The surface we are looking at belongs to an archaeal SWIM-type domain-containing protein. A nanobody covers a stretch of its strands and loops, along with two helices beside them.

Here is the target: MGLERMSQKAFKLVKQGRVVKMDNDRYEVVGDHGIYTVARNNAGKLHCTCQGFQTRGRCSHVVAVMIYEAERRRRRKKDVEEKWWNMGEF

And here is the starting nanobody: QVQLVESGGGVVQAGGSLRLSCAASGSPVSNYTVAWYRQAPGNVRRLVAAIILGDGKTNYEDSVRGRFTISRDNAENTVSLQMNSLKPEDTAIYYCNVLRGFSDGSEPYQSWGQGTQVTVSS

Predicted complex (target, then binder):
Amino acid sequence: MGLERMSQKAFKLVKQGRVVKMDNDRYEVVGDHGIYTVARNNAGKLHCTCQGFQTRGRCSHVVAVMIYEAERRRRRKKDVEEKWWNMGEF
Amino acid sequence: QVQLVESGGGVVQAGGSLRLSCAASGSPVSNYTVAWYRQAPGNVRRLVAAIILGDGKTNYEDSVRGRFTISRDNAENTVSLQMNSLKPEDTAIYYCNVLRGFSDGSEPYQSWGQGTQVTVSS
Repeated sequence: MGLERMSQKAFKLVKQGRVVKMDNDRYEVVGDHGIYTVARNNAGKLHCTCQGFQTRGRCSHVVAVMIYEAERRRRRKKDVEEKWWNMGEF
Repeated sequence: QVQLVESGGGVVQAGGSLRLSCAASGSPVSNYTVAWYRQAPGNVRRLVAAIILGDGKTNYEDSVRGRFTISRDNAENTVSLQMNSLKPEDTAIYYCNVLRGFSDGSEPYQSWGQGTQVTVSS
């Protein structure tokens, strides 16, 4: 699977609510062909239980988790900026 | 806010069947995934089955594939989990979850039910 198609599939997974952050460093992902776990190892690198990742070291599920995390950071930054804007009105 | 009400848990003998239901108030129909999770004693909560409401596709954990069926009732705004050929290993608290993912203009949203106990005796 090429990188463009992998990214398109990953974006769809995030938009459809198929990436669930669990309690810790673990995600459950509803893929097209199964349910998979994505988690960080001790080096901070994301790993997936799907066969594609086990075979090739990459998959749309890991990319989906990366997209999810980037969007979460973006929204937190926006929230902080809004709080800074409103501080002078106390 | 979406409230989830779960029902259908109980005690059954191995080989038996149960049907869990998850009803949602005020639930939208697109870009949500509804899923059942389970948590056995001493274990982490794991995803069991999911239905993607946008396209109706379903997926299952390997250990339940062929025995469990997740389905949607549009008229009742419910999602059900039919559990057949139950095994003692299926004993757990089962939770319903709804998740709206990120999209342009939409806020992400997640809600969990309170859980319902399923106990399968030998």

Every structure and outcome we discuss is a computer prediction, untested by experiment. Numbering runs sequentially along each chain, without an antibody scheme.

At the outset, the nanobody's framework lies across the target's Met22, Arg26, Glu28 and Ile35. Of its three binding loops, CDR1 meets the target's Gln16 and Gly17, CDR2 reaches Val30 and the loop after it, and CDR3 sets its own Phe102 between the target's helices. A script chooses swaps and applies them to the running best, initially this starting nanobody.

## Design 1

We begin with N31G, Y32N, D55G and L99R, and predicted affinity is lower. Arg99 keeps leucine's packing and adds a hydrogen bond to the backbone of target Gly17, but the binder's Thr33 loses its bond to that same residue. The trade may be a poor one, though four swaps prevent a firm attribution.

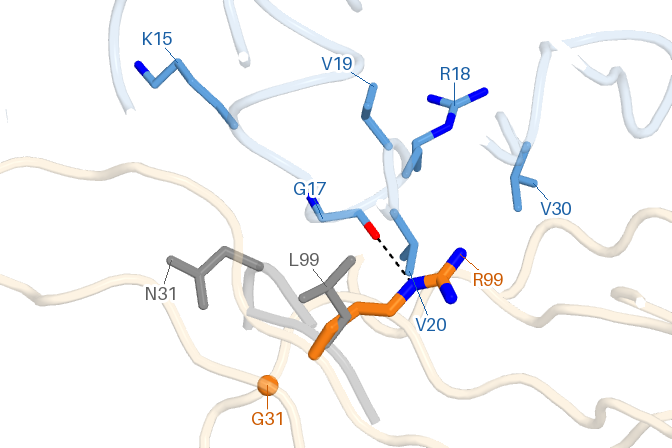
L99R and N31G near target Lys15, Gly17 and Val20, with old side chains gray, new ones orange and target residues blue. The close-ups each come from a single predicted structure, whose polar contacts are dashed; the description keeps to bonds found in a majority of the models.

## Design 2

With N31E, T33V, G101Y and S106R, the modelled interface deteriorates sharply. The nanobody cannot be placed reliably, so we reason from the old contacts. Valine lacks the hydroxyl that Thr33 offered the target's backbone, and tyrosine may not fit where Gly101 skimmed target residues 14 to 17.

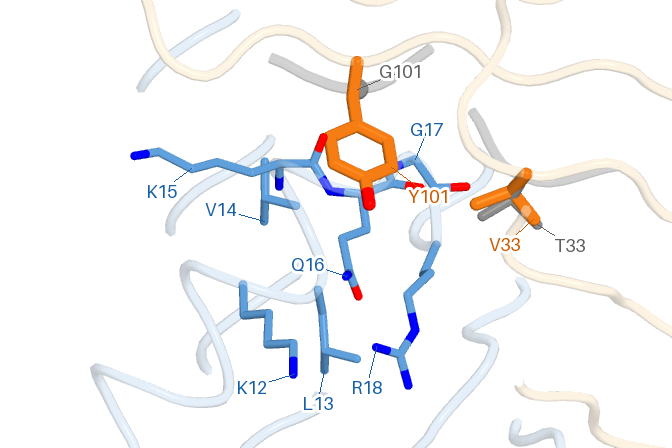
T33V and G101Y overlaid on the earlier pose, beside target Val14 through Gly17.

## Design 3

Next come A50S, D55F and G101Y, which are predicted to diminish binding greatly. The nanobody sits differently, with Phe55 on target Val20 and Tyr101 on target Met22 and Arg26, while Ser50 only grazes target Val30. The new aromatic contacts apparently cannot make up for the original arrangement.

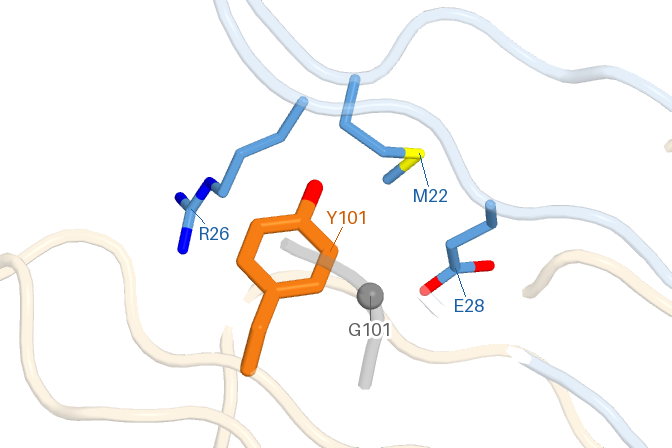
G101Y near target Met22, Arg26 and Glu28, with the old binder overlaid on the new pose.

## Design 4

The combination of N31G, A50N, D55F and G101D is computed to be highly unfavorable. No dependable arrangement emerges. Ala50 had rested against target Val30, a hydrophobic contact that may suit asparagine poorly, and aspartate would bring charge and bulk close to the target's backbone.

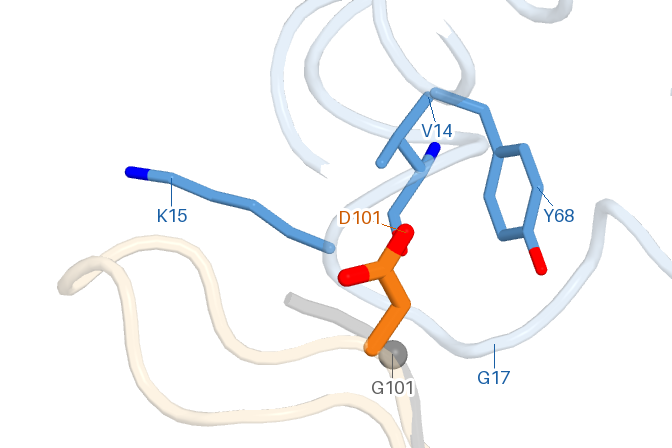
G101D superimposed on the earlier pose, near target Val14, Lys15, Gly17 and Tyr68.

## Design 5

Now take L99R, F102Y, S103D and E107P. This design is predicted to bind more weakly. Phe102 touched the target's Val14, Tyr68, Glu71, Arg72 and Arg75; tyrosine keeps only Val14 and Glu71 and loses the backbone hydrogen bond to Val14. Perhaps its hydroxyl fits this niche badly. Framework contacts with target Arg26 also disappear.

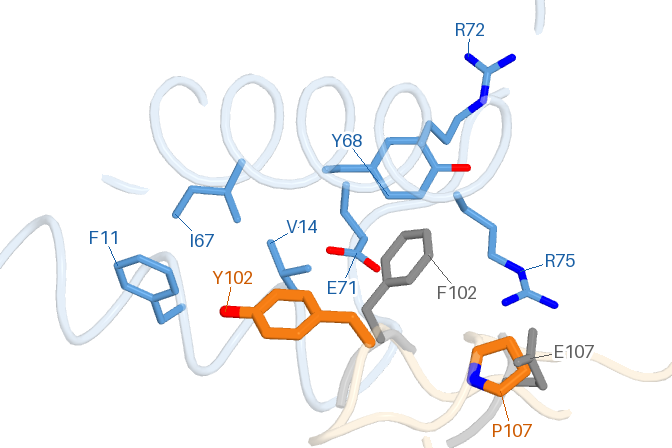
F102Y and E107P among target Val14, Tyr68, Glu71 and Arg75.

## Design 6

With L99M, F102M and S106R, the modelled interface improves. Met99 retains target Gly17 and Val20 and also reaches Tyr68. Met102 preserves the backbone bond to target Val14 while settling against Phe11, Val14, Lys15 and Glu71. Flexible hydrophobic side chains may follow this surface well, although neither is tested alone. Arg106 has no lasting partner. All three swaps enter the running best.

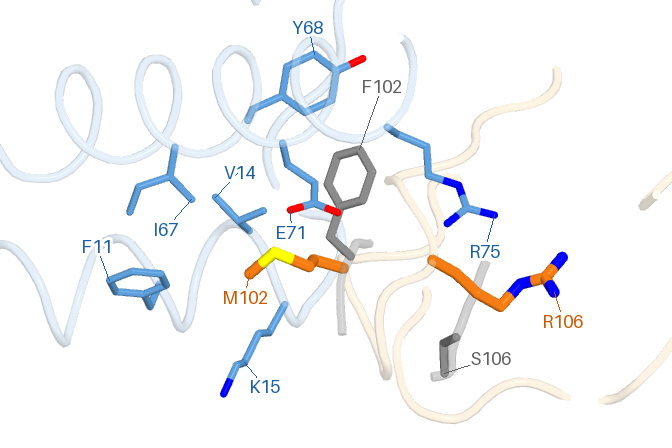
F102M and S106R with target Phe11, Val14, Lys15, Glu71 and Arg75.

## Design 7

From there we try M99F, R100H, G105M and R106E, and predicted affinity is much lower. There is no trustworthy pose to inspect. Of the replaced residues, only Met99 made substantial contact, so a rigid ring crowding target Gly17 and Val20 is one plausible cause.

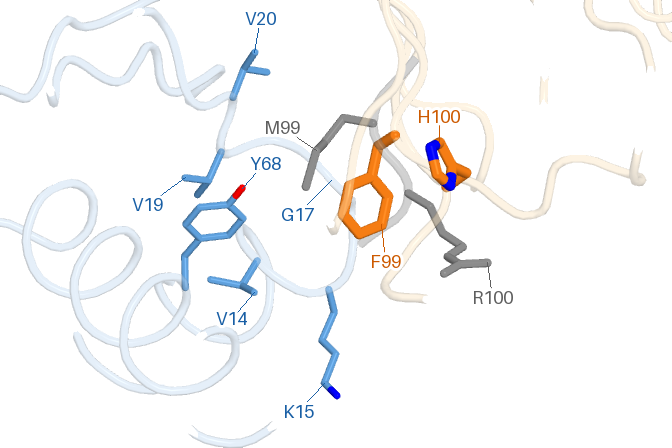
M99F and R100H near target Gly17, Val20 and Tyr68.

## Design 8

Y32I, G54D, N59I and S103D together are predicted to boost binding. Asn59 had hydrogen-bonded to the backbone of target Gly31. Isoleucine gives that up but lies against the target's Val30, Asp32, Gly34 and Ile35, and the binder's Lys57 gains a bond to the backbone of target Asp32. Broader packing seems the likeliest benefit, since the other swapped residues make little contact. We carry all four forward.

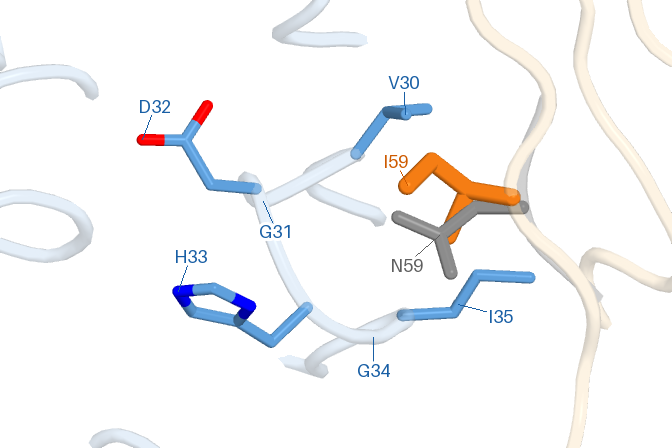
N59I against target Val30 through Ile35.

## Design 9

A design with T33L, I52V, R100K and G101R is predicted to bind more weakly. The nanobody shifts: position 33 leaves the target's Gln16 and Gly17 for Glu28, Val30 and Ile35, and Val52 lands on target Val20. Leucine cannot make threonine's side-chain hydrogen bonds, which may have helped hold the nanobody in register.

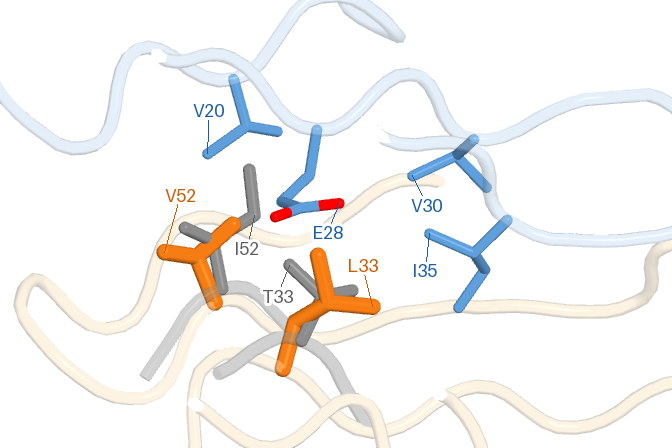
T33L and I52V near target Val20, Glu28, Val30 and Ile35, with the old binder overlaid on the new pose.

## Design 10

When we make A50D, G101S, G105P and E107W, the modelled interface deteriorates badly. Trp107 spreads across both target helices, and Ser101 bonds to the backbone of target Lys15. Yet Asp50 scarcely reaches target Val30, and the binder's Thr33 lets go of target Gly17. Those losses, or the cost of putting a charge beside valine, may outweigh the gains.

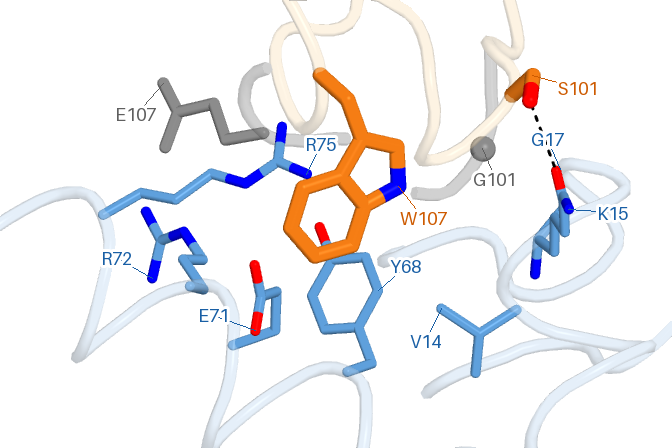
E107W and G101S with target Val14, Lys15, Tyr68 and Arg75.

## Design 11

K57Y, N97S, G101A and G105R are computed to be strongly unfavorable, and the nanobody's placement becomes uncertain. Tyrosine removes the lysine amine that bonded to the backbone of target Asp32. Even alanine's methyl group might also be too much at binder position 101.

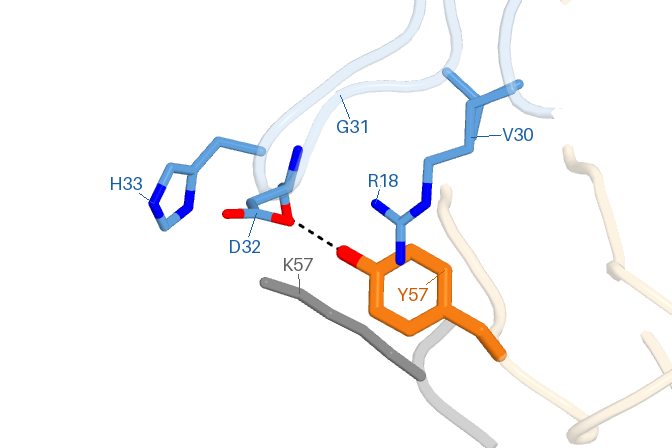
K57Y beside target Arg18 and Val30 through His33.

## Design 12

For D54W, G101T, D103G and P108I, predicted affinity is far lower. Pro108 had rested on target Tyr68 and Glu71, whereas isoleucine meets target Val14. Meanwhile the binder's unchanged Met102 loses target Phe11 and Val14, backbone bond included. Replacing a flexible glycine and a rigid proline may have reshaped CDR3.

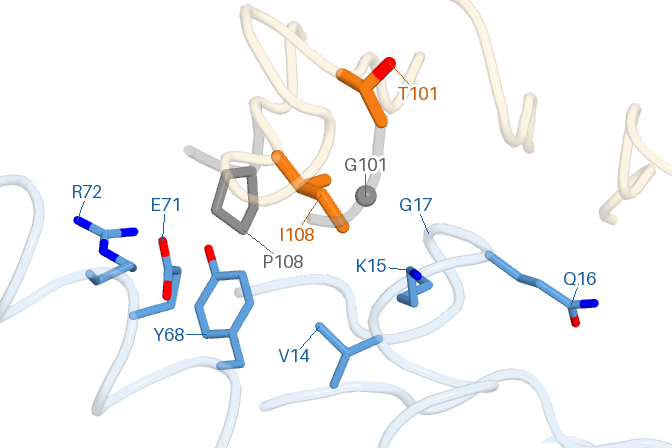
P108I and G101T near target Val14, Tyr68, Glu71 and Arg72.

## Design 13

Here the swaps are I52V, D55H, G101A and D104N, and the nanobody is predicted to bind much more weakly. It adopts another pose, with position 52 moving from target Gln16 and Arg18 to Val20 and Met22. As in design 9, binder positions 52 and 101 change together, so we cannot separate their effects.

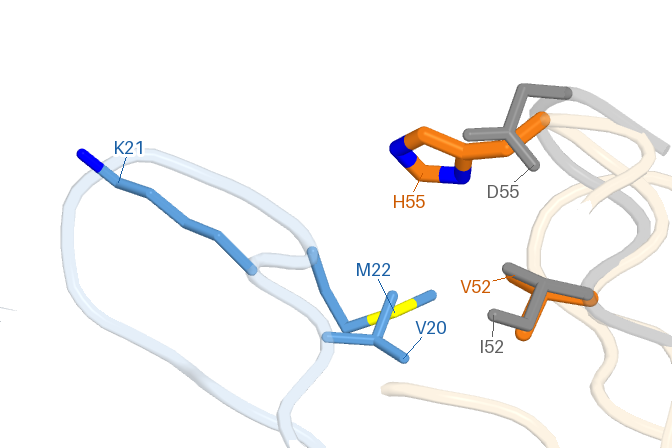
I52V and D55H by target Val20, Lys21 and Met22, with the old binder superimposed on the new pose.

## Design 14

With N31Y, I32D, N97G and G105E, the nanobody is predicted to bind more tightly. Asp32 on the binder now leans on target Gln16, which isoleucine only brushed; the other three make no stable contact. In the framework, Arg46, Leu47 and Arg65 gain hydrogen bonds to target Thr37, Glu28 and His33, respectively, although the binder's Thr33 loses target Gly17. The benefit may therefore be largely indirect. This becomes the running best.

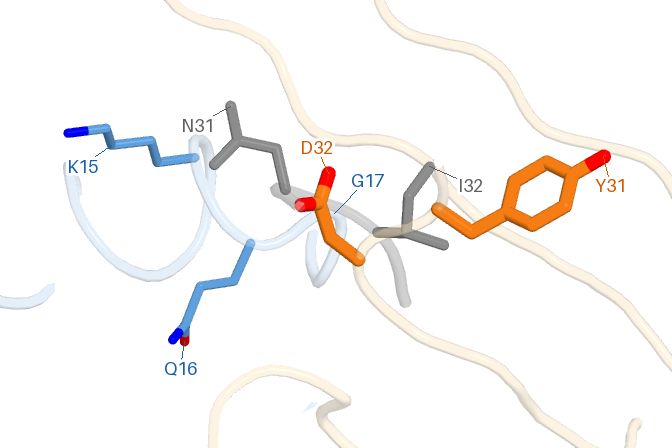
I32D and N31Y beside target Lys15, Gln16 and Gly17.

## Design 15

We turn to D32W, A50Y, D54T and P108Y, which are predicted to diminish binding. Both tyrosines find hydrogen bonds to the target's backbone. However, Trp32 and Thr33 lose hold of target Gln16, and the binder's Tyr37 and Met99 lose packing. The larger side chains may be prying neighboring contacts apart.

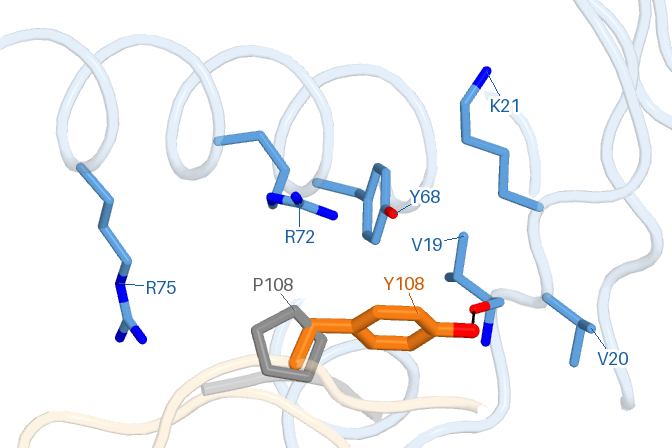
P108Y near target Val19, Tyr68 and Arg72.

## Design 16

After A50E, K57G and M102D, the modelled interface deteriorates severely, leaving no credible pose. Met102 had filled the niche by target Val14 and Tyr68. Aspartate would put a short, charged group there, close to the like charge of target Glu71. The other swaps may compound this by disturbing contacts with target Val30 and Asp32.

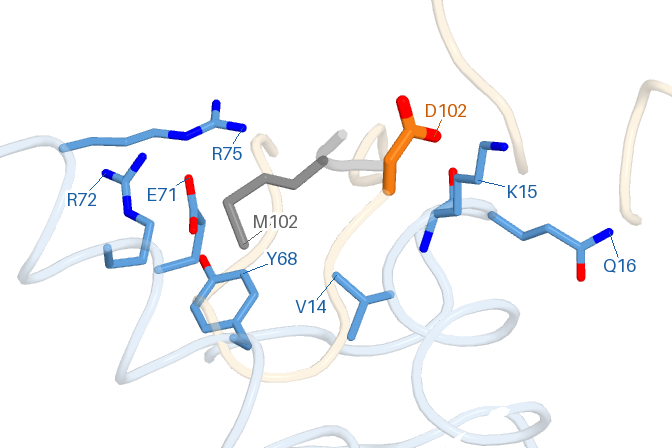
M102D overlaid on the earlier pose, among target Val14, Tyr68 and Glu71.

## Design 17

I59N, M99L and M102F restore three starting residues, accompanied by Q110R. Predicted affinity is lower. Asn59 forms hydrogen bonds to the target's backbone, but the binder's Lys57 loses its bond to target Asp32. Phe102 lacks methionine's contact with target Arg72 and its backbone bond to Val14, while positions 99 and 110 keep their partners. This agrees with designs 6 and 8 without isolating any swap.

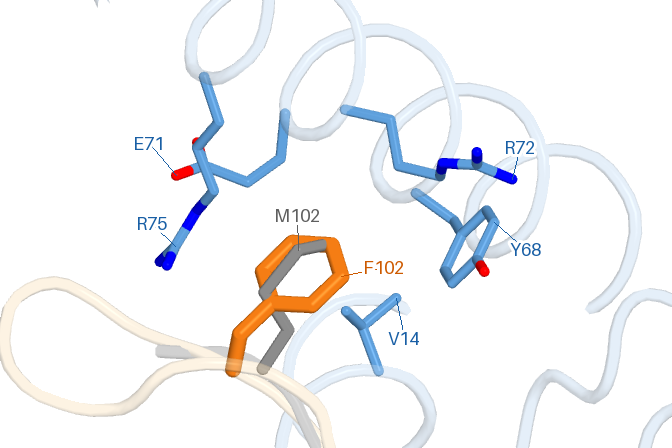
M102F among target Val14, Tyr68, Glu71, Arg72 and Arg75.

## Design 18

The set T33V, I59R, R100E and E107G is computed to be very unfavorable, and no reliable complex results. Glycine removes Glu107's salt bridges to target Arg72 and Arg75, valine cannot keep Thr33's bond to target Gln16, and arginine brings charge beside target Val30. Any of these could contribute.

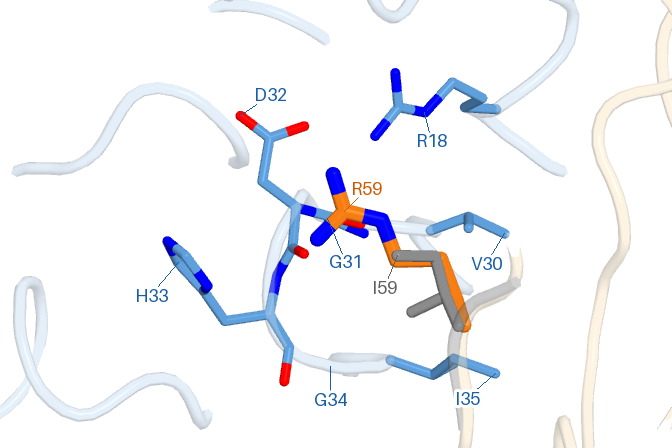
I59R laid over the earlier pose, near target Arg18 and Val30 through Ile35.

## What this target wants

The overall best is design 14, which combines the swaps retained from designs 6 and 8 with its own and is predicted to bind far more tightly than the start.

Its sequence is: QVQLVESGGGVVQAGGSLRLSCAASGSPVSYDTVAWYRQAPGNVRRLVAAIILDDGKTIYEDSVRGRFTISRDNAENTVSLQMNSLKPEDTAIYYCGVMRGMDDEREPYQSWGQGTQVTVSS

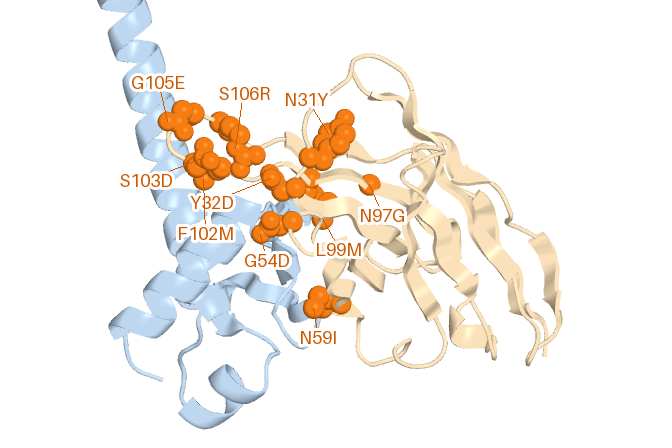
The whole final complex, with the target pale blue, the binder pale orange and side chains that differ from the start as orange spheres.

Because swaps always came in groups, our lessons about single positions are inferences. At the target's helices, the predictions favor a flexible hydrophobic residue at binder position 102, here methionine, with its backbone bonded to target Val14. Nearby, the binder's Pro108 rests on target Tyr68, and its acidic Glu107 pairs with target Arg72 and Arg75.

Across the strands and loops, they favor the binder's Met99 over target Gly17 and Val20, and its small Ala50 and hydrophobic Ile59 around target Val30. Hydrogen-bond donors on the binder, Thr33, Lys57 and Gln110, engage the target's backbone. The framework matters too: Tyr37 and residues 44 to 47, never varied here, cover the target's Met22, Arg26, Glu28 and Ile35.

The predictions argue against a charge at binder position 102, anything larger or more polar at 50, and losing the hydroxyl at 33. Most consistently, they favor keeping the binder's Gly101. It hardly touches the target, yet every design that replaces it has lower predicted affinity, which suggests that CDR3 needs glycine's small size or flexibility to lie against this surface.